Biochemist: The target is a four helix bundle protein from Clostridium: MKTLIKSKNYLEELKGVEIEMREFRDLKAYKIAMELATECREIANQLPEFEETILSDQLRRSVSKLCPQVAEGKGQFYKKEEMRFYSIATGSVCETQCHLELCLACGYITEEKFRELDNKANQFKALVIKYVQKLINE

The starting binder is a nanobody: EVQLVESGGGLVQAGGSLRLFCAASGFSVSSNNMAWLRQAPGKRREWVALIYSGGRTIYADSVKDRFTISRDNAKNTVSLQMNSLKPEDTAIYFCARYPGRNFDLWGQGTQVTVSS

Predicted complex (target, then binder):
Amino acid sequence: MKTLIKSKNYLEELKGVEIEMREFRDLKAYKIAMELATECREIANQLPEFEETILSDQLRRSVSKLCPQVAEGKGQFYKKEEMRFYSIATGSVCETQCHLELCLACGYITEEKFRELDNKANQFKALVIKYVQKLINE
Amino acid sequence: EVQLVESGGGLVQAGGSLRLFCAASGFSVSSNNMAWLRQAPGKRREWVALIYSGGRTIYADSVKDRFTISRDNAKNTVSLQMNSLKPEDTAIYFCARYPGRNFDLWGQGTQVTVSS
Repeated sequence: MKTLIKSKNYLEELKGVEIEMREFRDLKAYKIAMELATECREIANQLPEFEETILSDQLRRSVSKLCPQVAEGKGQFYKKEEMRFYSIATGSVCETQCHLELCLACGYITEEKFRELDNKANQFKALVIKYVQKLINE
Repeated sequence: EVQLVESGGGLVQAGGSLRLFCAASGFSVSSNNMAWLRQAPGKRREWVALIYSGGRTIYADSVKDRFTISRDNAKNTVSLQMNSLKPEDTAIYFCARYPGRNFDLWGQGTQVTVSS
């Protein structure tokens, strides 16, 4: 009796599929992520020297993941992998929001600046969730 | 036109106190990081105190617990309260705006002289 092979056959999943050029730069989430990244890096550059390896570094790291994660998602052949990158991107923006809230709590930024960036982060999340919902419904 | 103008400098005896003022025009101090620096004769300009737009303050070790930076958003001013003054605090004091890497706007400076 032959043992059932449980390995995934990726070539069979690509049979008959026409692979098209996929463009991530036109995604609204990508554009908002770029705005967040530039503004958050400006904030990180202003923080005191003792924050350079702590809050400044953490803010830069989390916000800098947003653009590549959206771009990598859009570049996937498989819907499941595309959705996985978008899920990871929502986690990274939540981390960015946490670091921005700490900047506010420490008195580095105004409440007005915090709300502006937090609103952009929420817009990013809403768009990425919409992309995932669209992929689920296809 | 953006501008910073310092005032309040003068001669004071060691152990005394002095309050410096910096008036800003053309921009809001409440939305910017602001600093006081000083330059003693024959020495390089050194940072003294900084106030972040969110209200956090930081100080150079040489003035910590003696100097206090503050701002008055209604008057659009930044102040430096200097207590327990020493002869080595003698310097020209400058107000400056700090956008993140370098100071991009300076006042003319105000002289503080502390006699022994």

Where do they meet?

Structural biologist: Every structure and outcome here is a computational prediction, not an assay result. Numbering runs sequentially along each chain, without an antibody scheme. The site spans two stretches of the target, N45 to F50 and C106 to T110, each part helix and part loop.

In the binder's CDR2, Y52 hydrogen-bonds to the backbone of target Q46 and rests against Q46, L47, P48 and Y108. Binder S53 bonds to the backbone of target Y108, while binder G54, G55 and R56 make backbone-to-backbone hydrogen bonds with target G107. N33 in CDR1 and the backbone of P99 in CDR3 also bond to target Q46.

Biochemist: That is our baseline, then. True or false: S53L with G100D changes binding very little.

Structural biologist: False; predicted binding deteriorates sharply. Leucine lacks the hydroxyl that lets binder S53 bond to target Y108, and aspartate adds charge where G100, in CDR3, grazes target N45 and Q46. The design has no reliable pose, and either substitution could be responsible.

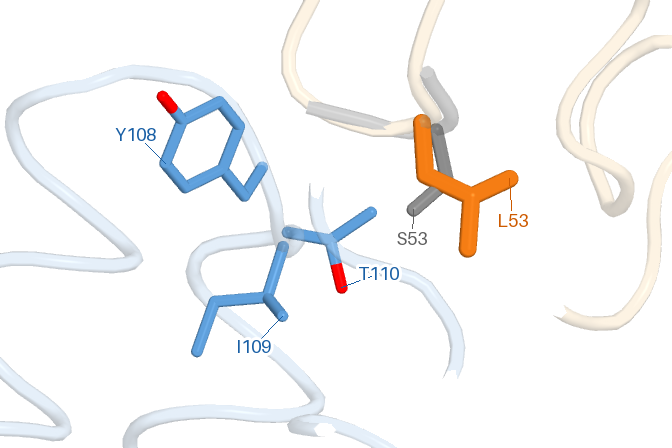
Binder S53L beside target Y108, I109 and T110, with the old side chain gray, the new one orange and target residues blue. Throughout, dashed lines are the polar contacts of just the one model drawn; the discussion ignores those that don't recur across predictions.

Biochemist: Would G55Q with Y98W make the binder better?

Structural biologist: Probably not; it looks worse. Binder G55 bonds to target G107, and glycine permits backbone angles that glutamine may not tolerate. Tryptophan enlarges CDR3's Y98, which only brushes target N45 and Q46. The new placement is uncertain, so the cause stays open.

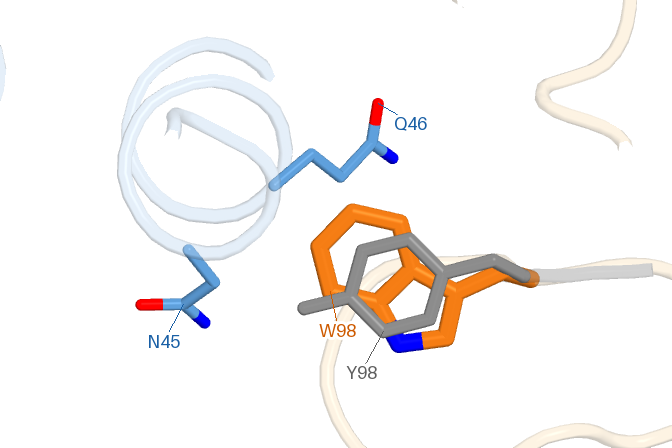
Binder Y98W near target N45 and Q46.

Biochemist: Is complex formation favoured or disfavoured by R56N with Y98K?

Structural biologist: Disfavoured, in the prediction. Binder R56 lies against target G107 and Y108 and bonds to the backbone of C106. Asparagine may be too short to do the same, while lysine replaces a ring at the interface's edge with a flexible charge. No dependable pose emerges to show new contacts.

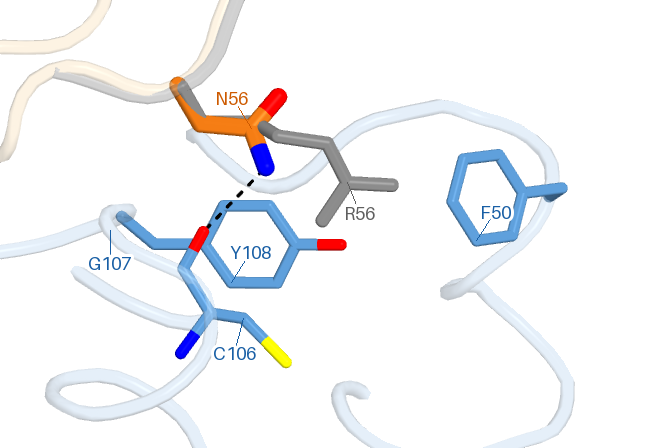
Binder R56N with target F50, C106, G107 and Y108.

Biochemist: True or false: G100S with R101H, both in CDR3, makes little difference.

Structural biologist: False; computed binding weakens. Binder G100 and R101 only skim the target around N45, and the new design cannot be placed with confidence. Such faint contacts don't explain the loss, though altered loop shape or charge might.

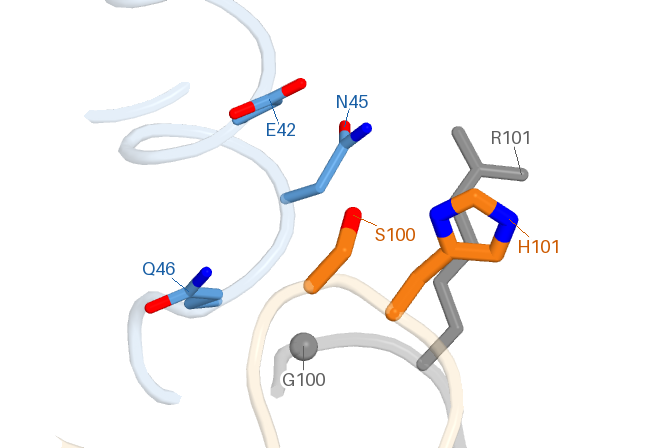
Binder G100S and R101H near target E42, N45 and Q46.

Biochemist: Would P99R make the binder better?

Structural biologist: Probably, yes, and by a large predicted margin, so it becomes the baseline. Proline's backbone bond to target Q46 disappears and the arginine hardly reaches that residue, but neighbouring binder Y98 now settles against it. Removing proline's constraint may let CDR3 sit more comfortably, although the contacts alone don't account for so large a gain.

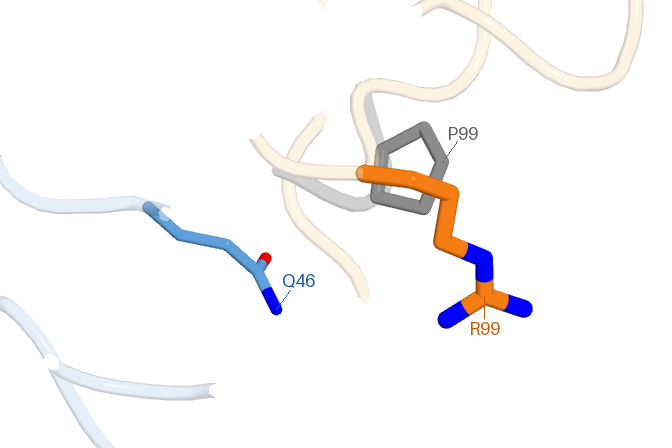
Binder P99R beside target Q46.

Biochemist: Do S31N and Y52W together favour or disfavour the complex?

Structural biologist: Neither; predicted formation is about the same, and the baseline stands. In CDR1, N31 grazes target T110, where serine has no steady contact. Binder W52 keeps the bond to target Q46 and the packing against L47, P48 and Y108, but no longer packs against Q46. Binder I58 also meets target F50, without any net benefit.

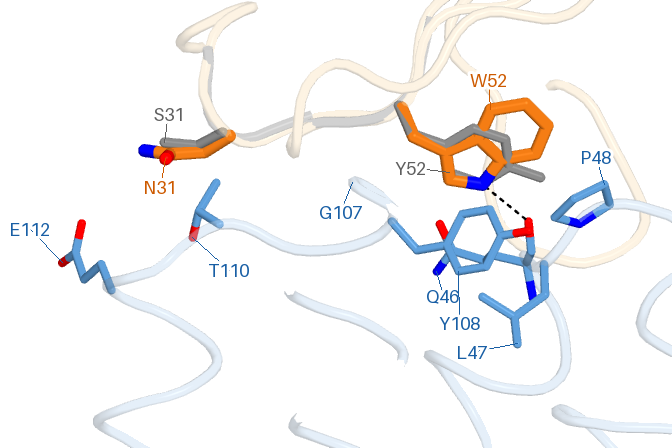
Binder Y52W and S31N with target residues including Q46, P48, Y108 and T110.

Biochemist: True or false: N33V with G55L leaves binding much as it is.

Structural biologist: False; modelled binding deteriorates. Binder V33 sits against target Q46 but cannot make asparagine's hydrogen bond. Binder L55 loses glycine's backbone bond to target G107 and keeps only a glancing contact. Either lost bond could explain the decline.

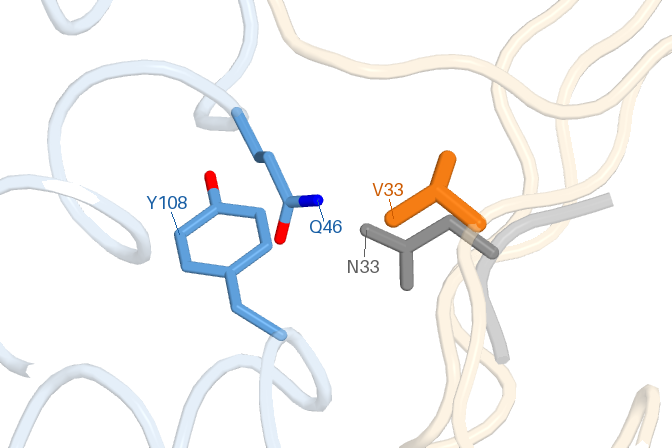
Binder N33V with target Q46 and Y108.

Biochemist: Would N33D with Y52F improve the binder?

Structural biologist: Probably not; it looks far worse, with no trustworthy pose. Both original residues hydrogen-bond to target Q46. Aspartate replaces an amide donor with a negative charge, and phenylalanine lacks tyrosine's hydroxyl. Since the shapes hardly change, I infer that polar chemistry around Q46 matters, though the two effects are not separated.

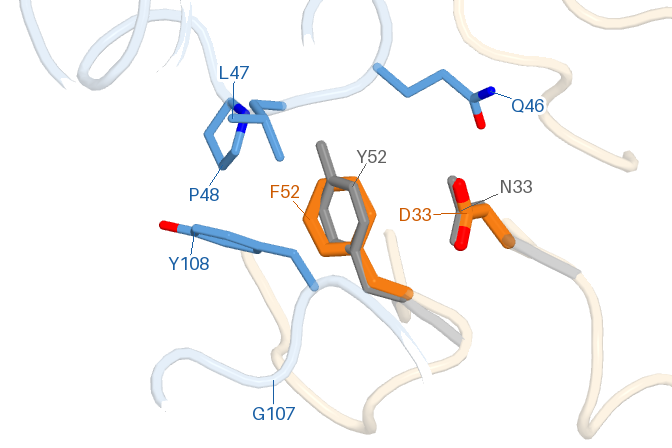
Binder Y52F and N33D laid onto the earlier design's pose, with target Q46, L47, P48, G107 and Y108.

Biochemist: Is complex formation favoured or disfavoured by R99S?

Structural biologist: Disfavoured, as computed, so arginine stays. Serine brushes target E42 and Q46, while arginine only brushes Q46, so the contacts explain little. The result suggests that arginine offers more than the absence of proline, perhaps a positive charge in the vicinity of target E42.

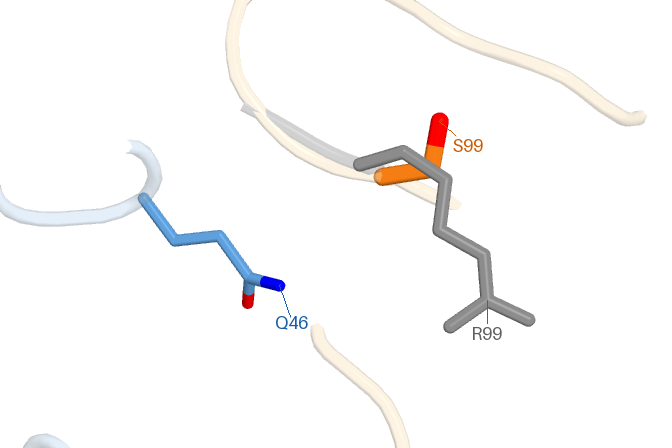
Binder R99S beside target Q46.

Biochemist: True or false: N33W with I58K changes binding very little.

Structural biologist: False; predicted binding falls steeply. Tryptophan puts a bulky ring where binder N33 bonds to target Q46, and lysine puts a charge where CDR2's I58 rests on the nonpolar ring of target P48. Crowding and lost hydrophobic contact are both plausible, but the pose is too uncertain to tell.

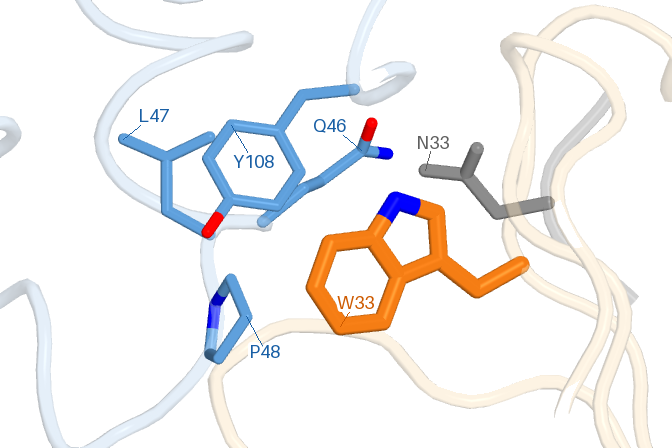
Binder N33W with target Q46, L47, P48 and Y108.

Biochemist: Would S53T with Y98F make a better binder?

Structural biologist: Probably not; the prediction is worse. Binder T53 loses serine's bond to the backbone of target Y108 and merely skims Y108, I109 and T110. Threonine still has a hydroxyl, so its extra methyl may spoil the geometry. Binder F98 also loosens its contact with target Q46, and new packing between binder I58 and target F50 does not compensate.

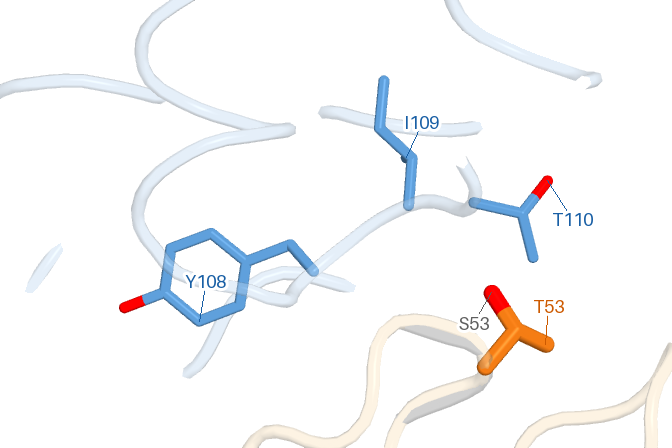
Binder S53T beside target Y108, I109 and T110.

Biochemist: Does S31N alone favour or disfavour the complex?

Structural biologist: Neither; formation is expected to be essentially unaffected, and serine stays. The longer asparagine just reaches target T110, a contact apparently too slight to matter.

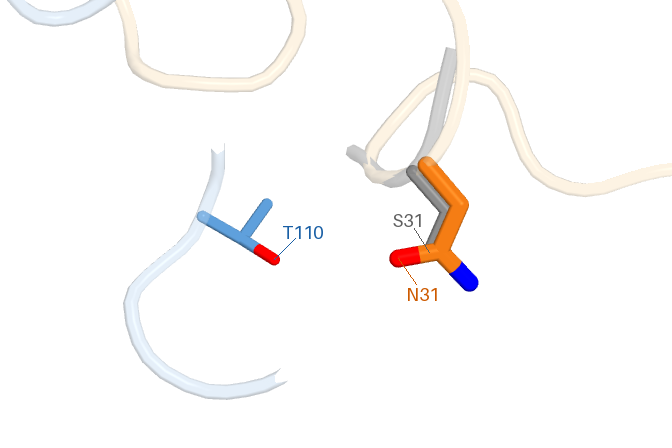
Binder S31N near target T110.

Biochemist: True or false: V29I with Y52W has little effect on binding.

Structural biologist: False; predicted binding improves, and both join the baseline. Binder position 29, in CDR1, has no steady target contact before or after. Binder W52 keeps the bond to target Q46 and lies against P48 and Y108, but its packing with Q46 and L47 goes, as does that between binder Y98 and target Q46.

These contacts don't explain the gain. Because Y52W makes little difference alongside S31N, isoleucine may be supporting the loops from within, alone or together with the tryptophan. No design isolates V29I, however.

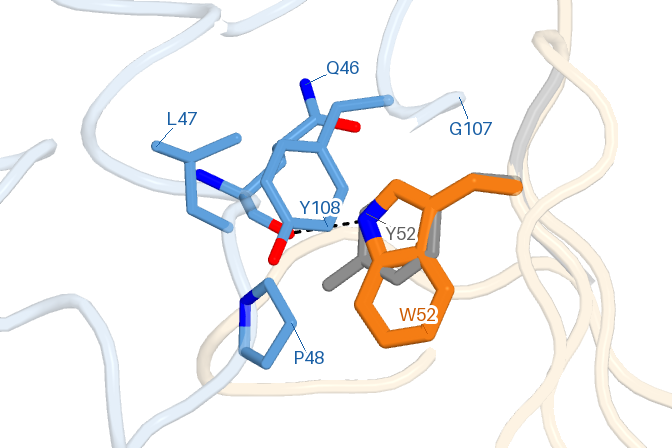
Binder Y52W with target Q46, L47, P48, G107 and Y108.

Biochemist: Would R56Y with F103Y make the binder better?

Structural biologist: Probably, yes; computed binding improves, and this design becomes the baseline. Binder Y56 retains arginine's backbone bond to target G107 and its packing with G107 and Y108, and also lies against P48 and F50. An aromatic ring suits that largely nonpolar patch. Binder position 103, in CDR3, has no steady contact either way, so R56Y is the likelier cause, though it is not tested alone.

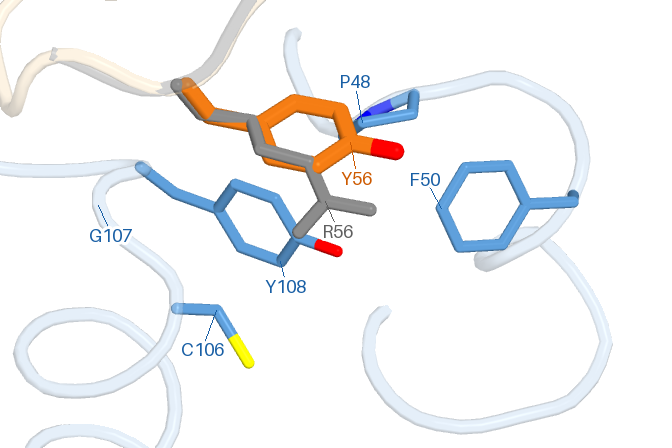
Binder R56Y with target P48, F50, C106, G107 and Y108.

Biochemist: On this baseline, is complex formation favoured or disfavoured by S31N?

Structural biologist: Neither; the prediction is about the same, so it is not kept. Binder N31 now hydrogen-bonds to target T110, where serine makes no lasting contact. A bond at the rim may simply replace one to water and gain little.

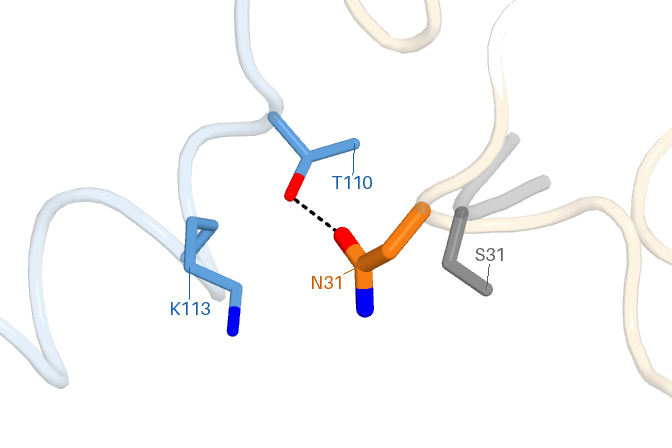
Binder S31N near target T110 and K113.

Biochemist: Which design comes out best overall?

Structural biologist: The one carrying V29I, Y52W, R56Y, P99R and F103Y. It has a confidently modelled interface and is predicted to bind far better than the start.

Its sequence is: EVQLVESGGGLVQAGGSLRLFCAASGFSISSNNMAWLRQAPGKRREWVALIWSGGYTIYADSVKDRFTISRDNAKNTVSLQMNSLKPEDTAIYFCARYRGRNYDLWGQGTQVTVSS

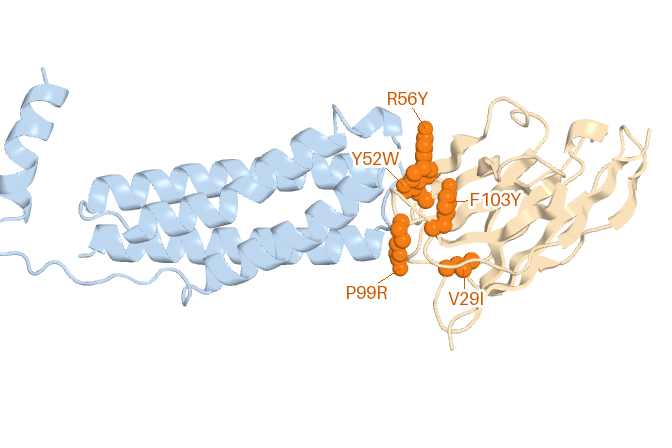
The whole final complex, with the target pale blue, the binder pale orange and side chains that differ from the start as orange spheres.

Biochemist: So what does this target want from a binder?

Structural biologist: The predictions favour an interface carried by CDR2, which grips the target's backbone and covers its nonpolar side chains. Binder position 52 suits an aromatic that can donate a hydrogen bond, tyrosine or tryptophan, reaching the backbone of target Q46 while covering P48 and Y108. Tyrosine at binder position 56 extends that cover to target F50. Between them, small residues are favoured: S53 to bond with target Y108, and G54 and G55 to meet target G107.

Outside CDR2, the predictions favour the neutral amide of binder N33 against target Q46, and arginine over proline or serine at binder position 99, despite its scant contact. Binder I29 and Y103 come with improved designs, but their own contributions are unknown, and asparagine at position 31 adds nothing evident.

Avoid enlarging binder positions 53 and 55, removing the hydrogen-bond donors at 33 and 52, or putting a charge at 58. Those cautions all come from paired substitutions, so each remains an inference.